Biochemist: The target is the (S)-ureidoglycine aminohydrolase cupin domain-containing protein from Pseudomonadota, and the binder is a nanobody, with each chain numbered sequentially from its first residue.
Target sequence: MTIQKFADVTTAELPSLDLPGIDALMKDFATQGTSGAPITFGMFRMSSGEPLAYDYEFDEYKLVLEGEIDVKDESGTTTTFTTGDVIQFAKGDKVVFSSASTGLAFYVAQR
Starting nanobody: QVQLQESGGGLVQAGGSLRLSCAASRSNLGGFRFNWYRQPPGMQRELVATIGAFGSTDYADSVKGRFTISRDRARNTVYLQMNSLKPEDTGVYYCNAYPDFYAESEREDYWGQGTQVTVSS

A model of the two together, with the target as the first chain:
Amino acid sequence: MTIQKFADVTTAELPSLDLPGIDALMKDFATQGTSGAPITFGMFRMSSGEPLAYDYEFDEYKLVLEGEIDVKDESGTTTTFTTGDVIQFAKGDKVVFSSASTGLAFYVAQR
Amino acid sequence: QVQLQESGGGLVQAGGSLRLSCAASRSNLGGFRFNWYRQPPGMQRELVATIGAFGSTDYADSVKGRFTISRDRARNTVYLQMNSLKPEDTGVYYCNAYPDFYAESEREDYWGQGTQVTVSS
Repeated sequence: MTIQKFADVTTAELPSLDLPGIDALMKDFATQGTSGAPITFGMFRMSSGEPLAYDYEFDEYKLVLEGEIDVKDESGTTTTFTTGDVIQFAKGDKVVFSSASTGLAFYVAQR
Repeated sequence: QVQLQESGGGLVQAGGSLRLSCAASRSNLGGFRFNWYRQPPGMQRELVATIGAFGSTDYADSVKGRFTISRDRARNTVYLQMNSLKPEDTGVYYCNAYPDFYAESEREDYWGQGTQVTVSS
């Protein structure tokens, strides 16, 4: 069987990254693919608090489903993404996530 | 602060097996990668195996096919299964936790105190 449903992903309870002062929640729901080219989808929520830094080792897209997520790149430029916006990340990107309030994103990553 | 406790080291004959454990003191280390390093007698510490925050694994060429790193998130424990052991695998094995997700102002890794593995010929 090649079709599988993952119900209610957008309302699922997400575990905390458990970093002091940082309000970030994330869950990978499924990984498929083989031979060094896996694909994973999940949900990420960034809320107000201390910013969250991450160094990408894979390509990823995030689609913002609600609210706002700010992303600062290595140049120091911060871009705000809101509902309907897609964020492209490439392997090697060093980014800092933040939000003035809260933002929820679906992501698909090559990992 | 994260505390790491290694266990499972010991004396074993060549060809034998050992499983090392690294128990972590904090319950949610989902944003951390875990590394096993070893320090052979009189030599520098070297990376043996790594398991990333998202489950990807990598190994030193000298141990590929013989060693397997794994992670039990429920028990906050990382394992190194070491099969077909050779005398050159002798050394002190260290567990290391390195944050893949971090605070911009602070990025700090953590080390265990090490466990001795001795492989006799």
The structures are modelled, and each verdict rests on a predicted interface score, not a measured affinity. The first variant is Phe101Met + Glu104Val, both in CDR3. What do the old residues touch?

Structural biologist: In the template, Phe101 lies against the target's Leu17, Met26, Leu52 and Tyr54, while Glu104 forms a salt bridge with Lys72 and rests on Val96. The variant is far inferior by the score, so the template stays. The model gives no trustworthy placement for either new side chain, so contacts can't explain the drop, and the two mutations can't be separated.

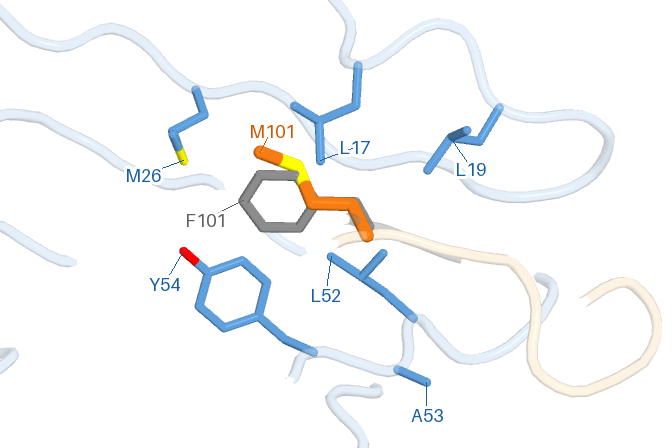
Phe101Met, with the old side chain in gray, the new one in orange and target residues including Leu17, Met26, Leu52 and Tyr54 in blue. The close-ups each come from a single predicted structure, whose polar contacts are dashed; the discussion ignores those that don't recur across predictions.

Biochemist: Next is Asp100Val + Tyr102Gly, also in CDR3. Asp100 only grazes Ala53, Tyr54 and Asp55 of the target. Tyr102 does more: its backbone hydrogen-bonds with the backbone of Ala53, and its side chain covers Ala53 and Asp55 and hydrogen-bonds to Asp55. What happens?

Structural biologist: This one ranks better and becomes the template. Val100 now shares a backbone-backbone hydrogen bond with Asp55 and sits against Asp55 and Glu57. Gly102 keeps the backbone bond to Ala53 but loses the side-chain contacts. The binder's Tyr98 picks up hydrogen bonds to Asp55 and Lys94. A likely reason is that removing Asp100 takes a negative charge away from the target's acidic Asp55, though the pair was only tried together.

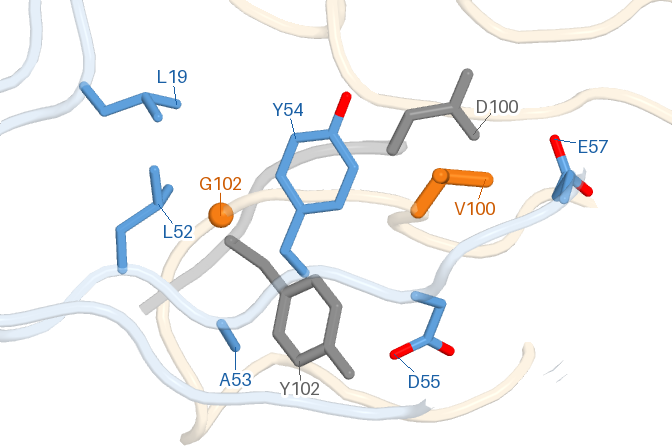
Asp100Val and Tyr102Gly, drawn with target residues including Ala53, Asp55 and Glu57.

Biochemist: Now Asn28Asp + Phe54Met, in CDR1 and CDR2. What are they replacing?

Structural biologist: Asn28 makes only slight contact with the target's Asp18 and Pro20. Phe54 is more engaged, lying against Met26, Phe58 and Arg111. The variant ranks worse, and the template is unchanged. Asp28 keeps just a light touch on Pro20, and Met54 holds on to Arg111 alone. Losing the broad aromatic ring of Phe54 probably costs contact area, but Asn28Asp may contribute too.

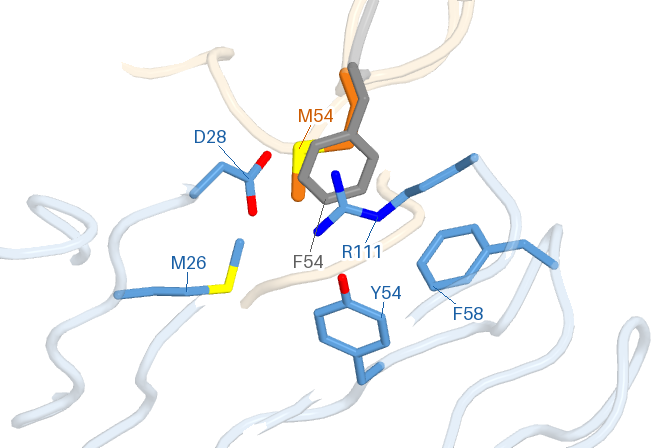
Phe54Met, drawn with target residues including Met26, Phe58 and Arg111.

Biochemist: Tyr98Glu + Val100Leu comes next, both in CDR3. Tyr98 hydrogen-bonds to the target's Asp55 and Lys94 and rests on Asp55. Val100 has its backbone bond with Asp55 and touches Asp55 and Glu57. Does the swap help?

Structural biologist: No, it is inferior by the score, and the template remains. Leu100 reproduces every contact of Val100, whereas Glu98 holds nothing on the target. The binder's Glu104 does regain its salt bridge with Lys72, but Arg107 loses hydrogen bonds to the backbone of Tyr54 and Val95. The missing Tyr98 contacts are the likelier cause, as an inference from a paired change.

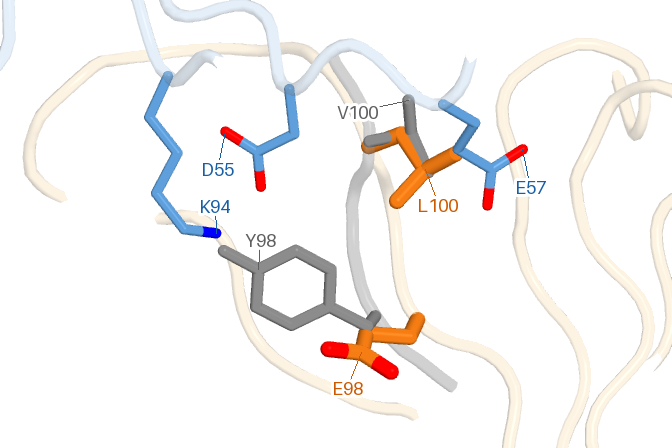
Tyr98Glu and Val100Leu, drawn with the target's Asp55, Glu57 and Lys94.

Biochemist: Then a single mutation in CDR1, Leu29Gly. Leu29 has no lasting contact with the target. Does changing it matter?

Structural biologist: It does: the variant ranks better and is the new template. Gly29 only brushes Leu17 and Leu19. Elsewhere, the backbone of the binder's Ala53 gains a hydrogen bond to the target's Glu57, while Val100 no longer rests on Asp55. These small shifts don't clearly explain the gain, but since the mutation is alone, the credit is its own.

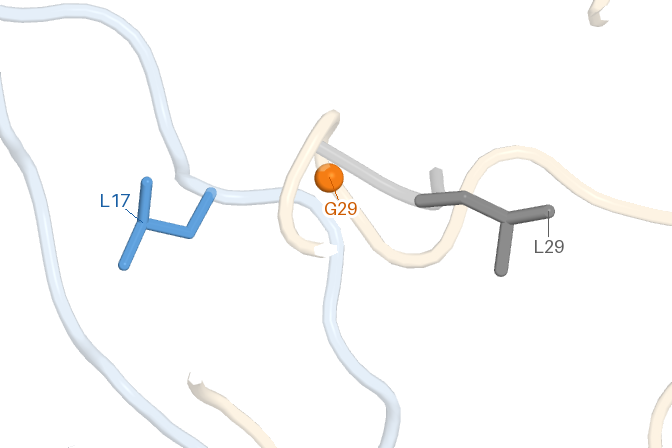
Leu29Gly, with the old binder laid onto the new pose and the target's Leu17 drawn.

Biochemist: On that template, Gly52Ser + Tyr98Ser. Gly52, in CDR2, lightly touches the target's Glu57, and Tyr98 still bonds to Asp55 and Lys94. How does it fare?

Structural biologist: It ranks worse, so nothing is carried forward. Ser52 touches Glu57 as lightly as Gly52 did. Ser98 makes no stable contact, and Arg107 loses its hydrogen bond to the backbone of Val95. Serine is polar but much smaller than tyrosine, so it probably can't reach Asp55 and Lys94.

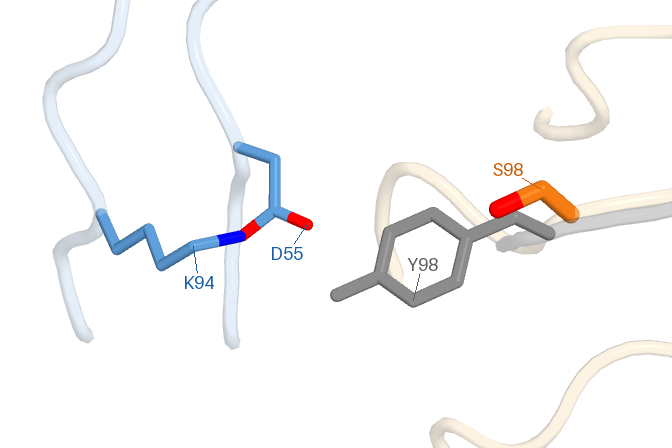
Tyr98Ser, drawn with the target's Asp55 and Lys94.

Biochemist: Gly31Trp + Phe101Met is next. Gly31, in CDR1, touches nothing steadily, while Phe101 lies against the target's Leu17, Leu19 and Tyr54. What does the pair do?

Structural biologist: The pair is superior by the score and becomes the template. Trp31 covers Leu17, Leu19 and Met26 and hydrogen-bonds to the backbone of Leu17. Met101 keeps Leu17 and Tyr54 but gives up Leu19. The large aromatic surface of Trp31 plausibly suits this greasy patch, though neither mutation was tested alone here.

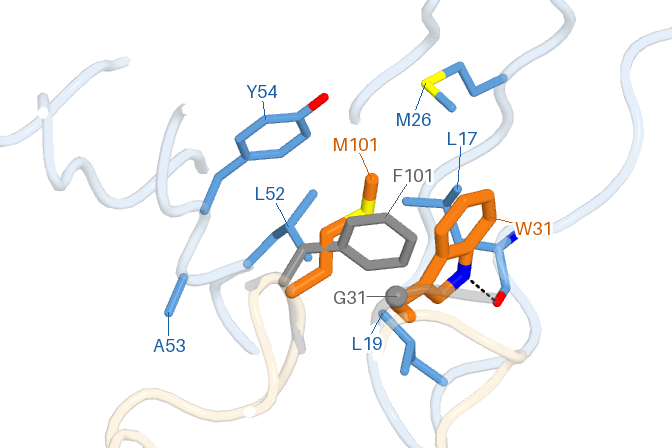
Gly31Trp and Phe101Met, drawn with target residues including Leu17, Leu19, Met26 and Tyr54.

Biochemist: What about Ala103Ile, alone in CDR3? Ala103 lightly meets the target's Ile22 and Ala53.

Structural biologist: The score is essentially level, so the template is kept. Ile103 makes fuller contact with Ile22 and Glu50, but Tyr98 loses its contacts with Asp55 and Lys94. The added greasy surface may be offset by that loss.

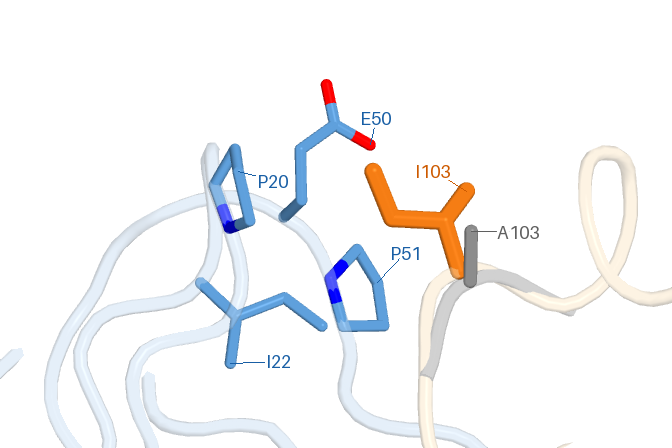
Ala103Ile, drawn with target residues including Ile22 and Glu50.

Biochemist: Tyr98Leu + Val100Leu returns to two familiar CDR3 positions. Tyr98 bonds to the target's Asp55 and Lys94, and Val100 pairs its backbone with Asp55 and rests on Glu57. Can a greasy residue serve at 98?

Structural biologist: Not in this pairing, which ranks worse and leaves the template alone. Leu98 finds no steady partner, while Leu100 keeps the backbone bond and touches both Asp55 and Glu57. Arg107 also loses its bonds to the backbone of Tyr54 and Val95. Leucine can't hydrogen-bond through its side chain, which probably matters beside charged Asp55 and Lys94.

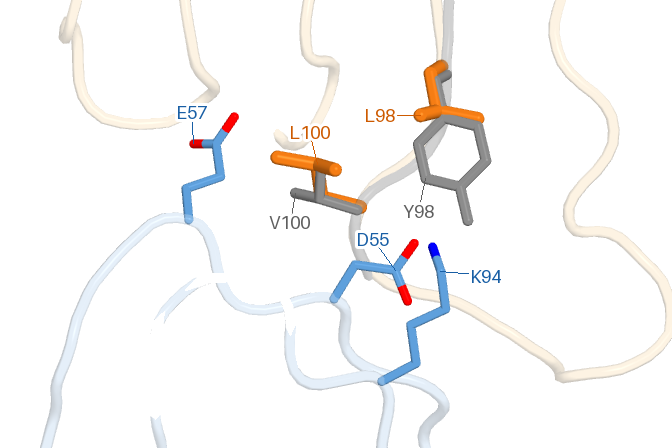
Tyr98Leu and Val100Leu, drawn with the target's Asp55, Glu57 and Lys94.

Biochemist: And Asn28Phe + Tyr98Asp? Asn28 grazes the target's Asp18 and Leu19, and Tyr98 has the same bonds as before.

Structural biologist: By the score this is inferior, and the template stands. Neither Phe28 nor Asp98 settles on the target. Arg33 gains a salt bridge with Asp55, but Arg107 again loses its two backbone bonds. Asp98 is short and negative, a doubtful neighbor for the target's Asp55, though Asn28Phe could share the blame.

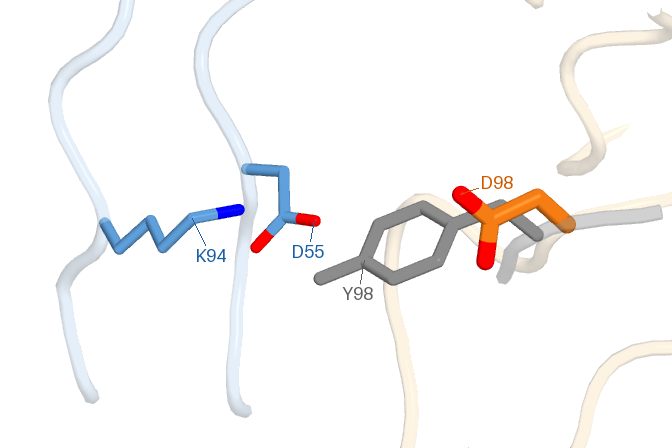
Tyr98Asp, drawn with the target's Asp55 and Lys94.

Biochemist: Now two arginines, in Arg33Lys + Arg107Thr. What do they hold?

Structural biologist: Arg33, in CDR1, forms a salt bridge with the target's Glu57. Arg107, in CDR3, forms one with Asp55, hydrogen-bonds to the backbone of Tyr54 and Val95 and rests on Ala53, despite sitting near the like-charged Lys94. The variant ranks worse, and the template is retained. Lys33 only skims Glu57, and Thr107 has no stable contact. Thr107 has no charge to pair with Asp55, a probable part of the loss.

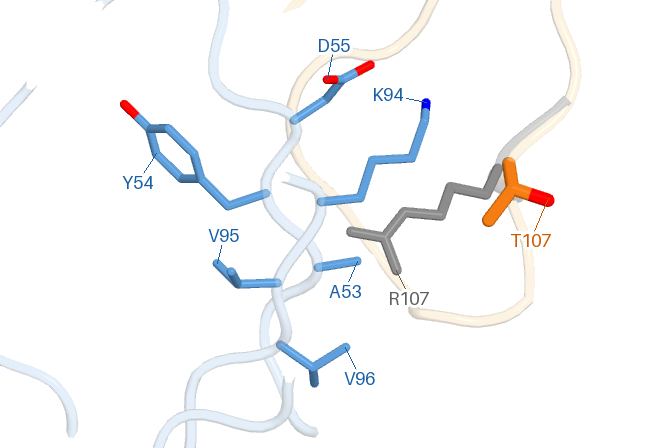
Arg107Thr, drawn with target residues including Ala53, Tyr54, Asp55 and Val95.

Biochemist: The same positions change in Arg33Pro + Arg107Ser, with the same contacts at stake. Does it go the same way?

Structural biologist: It falls further, ranking far worse, so the template holds. Pro33 just grazes Glu57, and Ser107 touches nothing steadily. The backbone bond from Ala53 to Glu57 also disappears. Both new residues are uncharged, so two salt bridges are gone at once, which likely explains much of the drop.

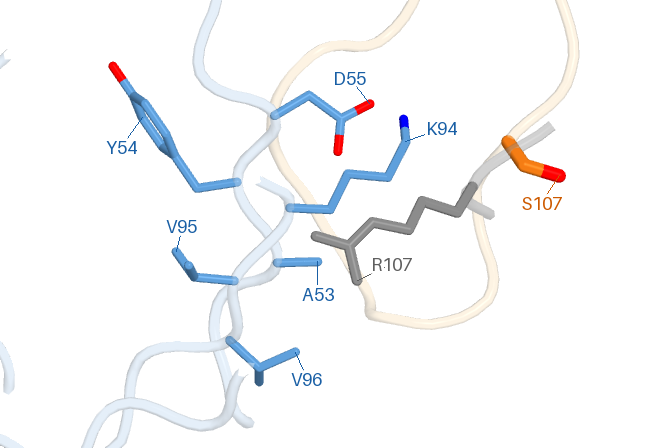
Arg107Ser, drawn with target residues including Ala53, Tyr54, Asp55 and Val95.

Biochemist: Arg33Tyr + Gly52Lys takes a positive charge from CDR1 and adds one in CDR2. Arg33 bridges to the target's Glu57, which Gly52 lightly touches. Is that a fair trade?

Structural biologist: Not by the score, where it is far inferior, and the template is unchanged. Tyr33 barely meets Glu57. Lys52 does lie against Glu57, but it also comes near the target's Lys91, and Glu104 loses its contacts with Lys72 and Val96. Like charges at Lys52 and Lys91 may add to the cost of losing Arg33.

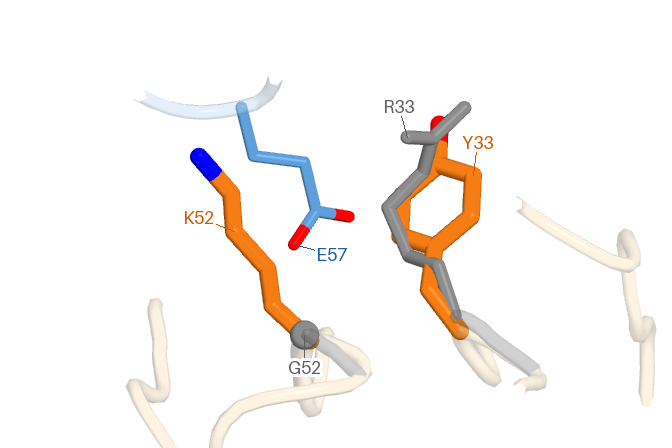
Arg33Tyr and Gly52Lys, drawn with the target's Glu57.

Biochemist: Next, Arg33Ser + Val100Ile. Arg33 has its salt bridge with Glu57, and Val100 its backbone bond with Asp55 and contact with Glu57.

Structural biologist: This variant also ranks worse, leaving the template in place. Ile100 preserves both contacts of Val100, but Ser33 makes only faint contact with Glu57. The lost charge pair at position 33 is the more plausible cause, though the pairing leaves some doubt.

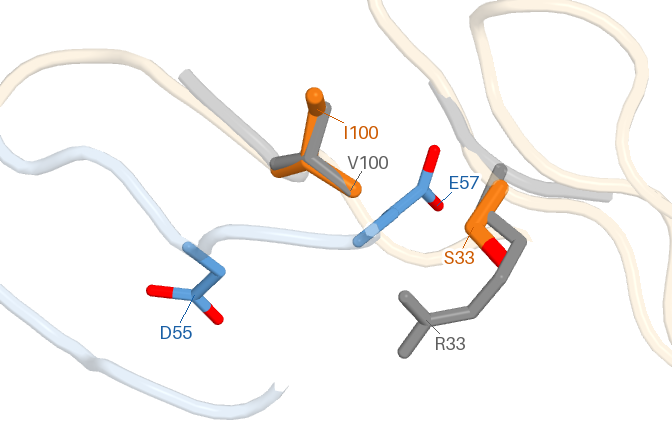
Arg33Ser and Val100Ile, drawn with the target's Asp55 and Glu57.

Biochemist: Glu104Trp stands alone. Glu104 bridges to the target's Lys72 and rests on Val96. Could an aromatic ring do as well?

Structural biologist: It is inferior by the score, so Glu104 stays in the template. Trp104 still covers Val96, but the salt bridge is gone, and Tyr98 loses its hydrogen bond to Lys94. Tryptophan has no negative charge to offer Lys72, the likely reason for the decline.

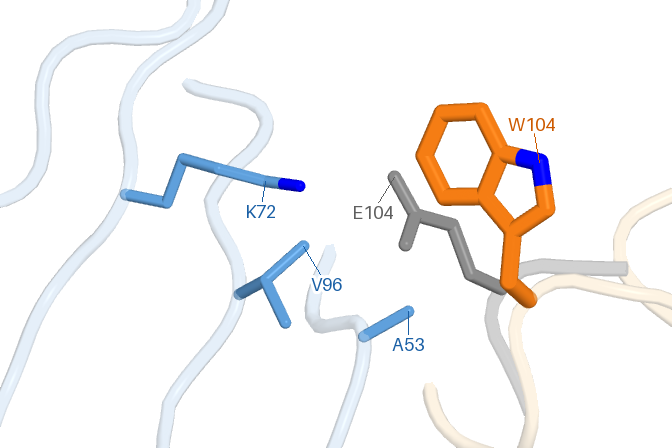
Glu104Trp, drawn with the target's Ala53, Lys72 and Val96.

Biochemist: Finally, Asn28Gln + Phe54Ile. Asn28 grazes the target's Asp18 and Leu19, and Phe54 lies against Met26, Phe58 and Arg111.

Structural biologist: It ranks worse, and the template is not replaced. Gln28 has no lasting contact. Ile54 keeps Phe58 and Arg111 but loses Met26, and Trp31 gives up Leu17 and Leu19 for Tyr54. Isoleucine is greasy but smaller than phenylalanine and not aromatic, which may be why it falls short.

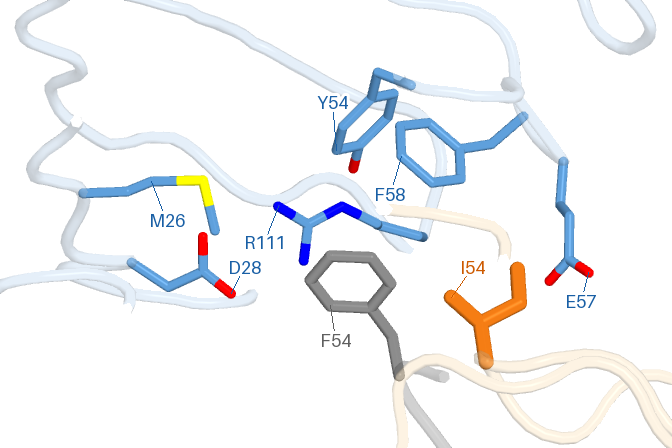
Phe54Ile, drawn with target residues including Met26, Phe58 and Arg111.

Biochemist: So which design comes out on top?

Structural biologist: The variant that brought in Gly31Trp + Phe101Met, which also carries Leu29Gly and Asp100Val + Tyr102Gly. It ranks far better than the starting design, with a confidently predicted interface.
Final nanobody: QVQLQESGGGLVQAGGSLRLSCAASRSNGGWFRFNWYRQPPGMQRELVATIGAFGSTDYADSVKGRFTISRDRARNTVYLQMNSLKPEDTGVYYCNAYPVMGAESEREDYWGQGTQVTVSS

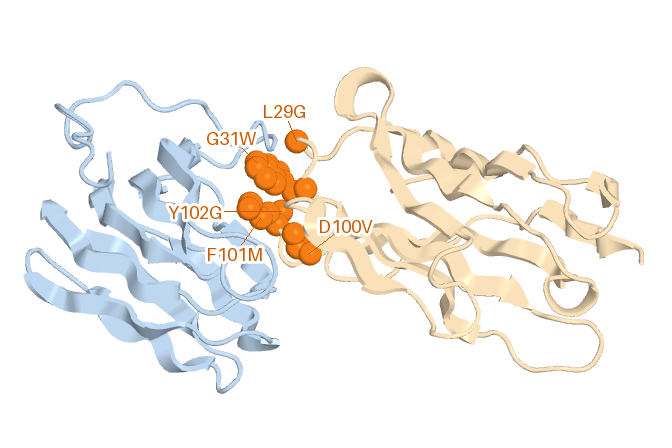
The whole final complex, with the target in pale blue, the binder in pale orange and the side chains that differ from the start as orange spheres.

Biochemist: What, then, does this target want from a binder?

Structural biologist: The predictions favor charge matched to charge, with greasy surface where the target is greasy. Arginine suits position 33, facing Glu57, and position 107, facing Asp55: every replacement ranks worse, though always in a pair. Glutamate suits 104, opposite Lys72, and there Glu104Trp alone shows a cost.

Tyrosine is favored at 98, where it can bond to Asp55 and Lys94. Glu, Ser, Leu and Asp all rank worse there, each alongside another mutation, yet Ala103Ile breaks the same contacts without changing the rank, so they may not be decisive. Phenylalanine is favored at 54, against Met26, Phe58 and Arg111, with Met and Ile both in weaker pairs.

Trp31 appears to suit the patch of Leu17, Leu19 and Met26. Met101 ranks better beside it but far worse beside Glu104Val in the starting design, so its value is unsettled. Gly29 helps on its own. An uncharged residue at 100 looks better than aspartate, with Gly102 sharing that credit, and Val has not been separated from Leu or Ile.

What the predictions advise against is giving up the charges at 33, 104 or 107, or placing a short or acidic residue at 98. Adding lysine at 52, near Lys91, also looks risky.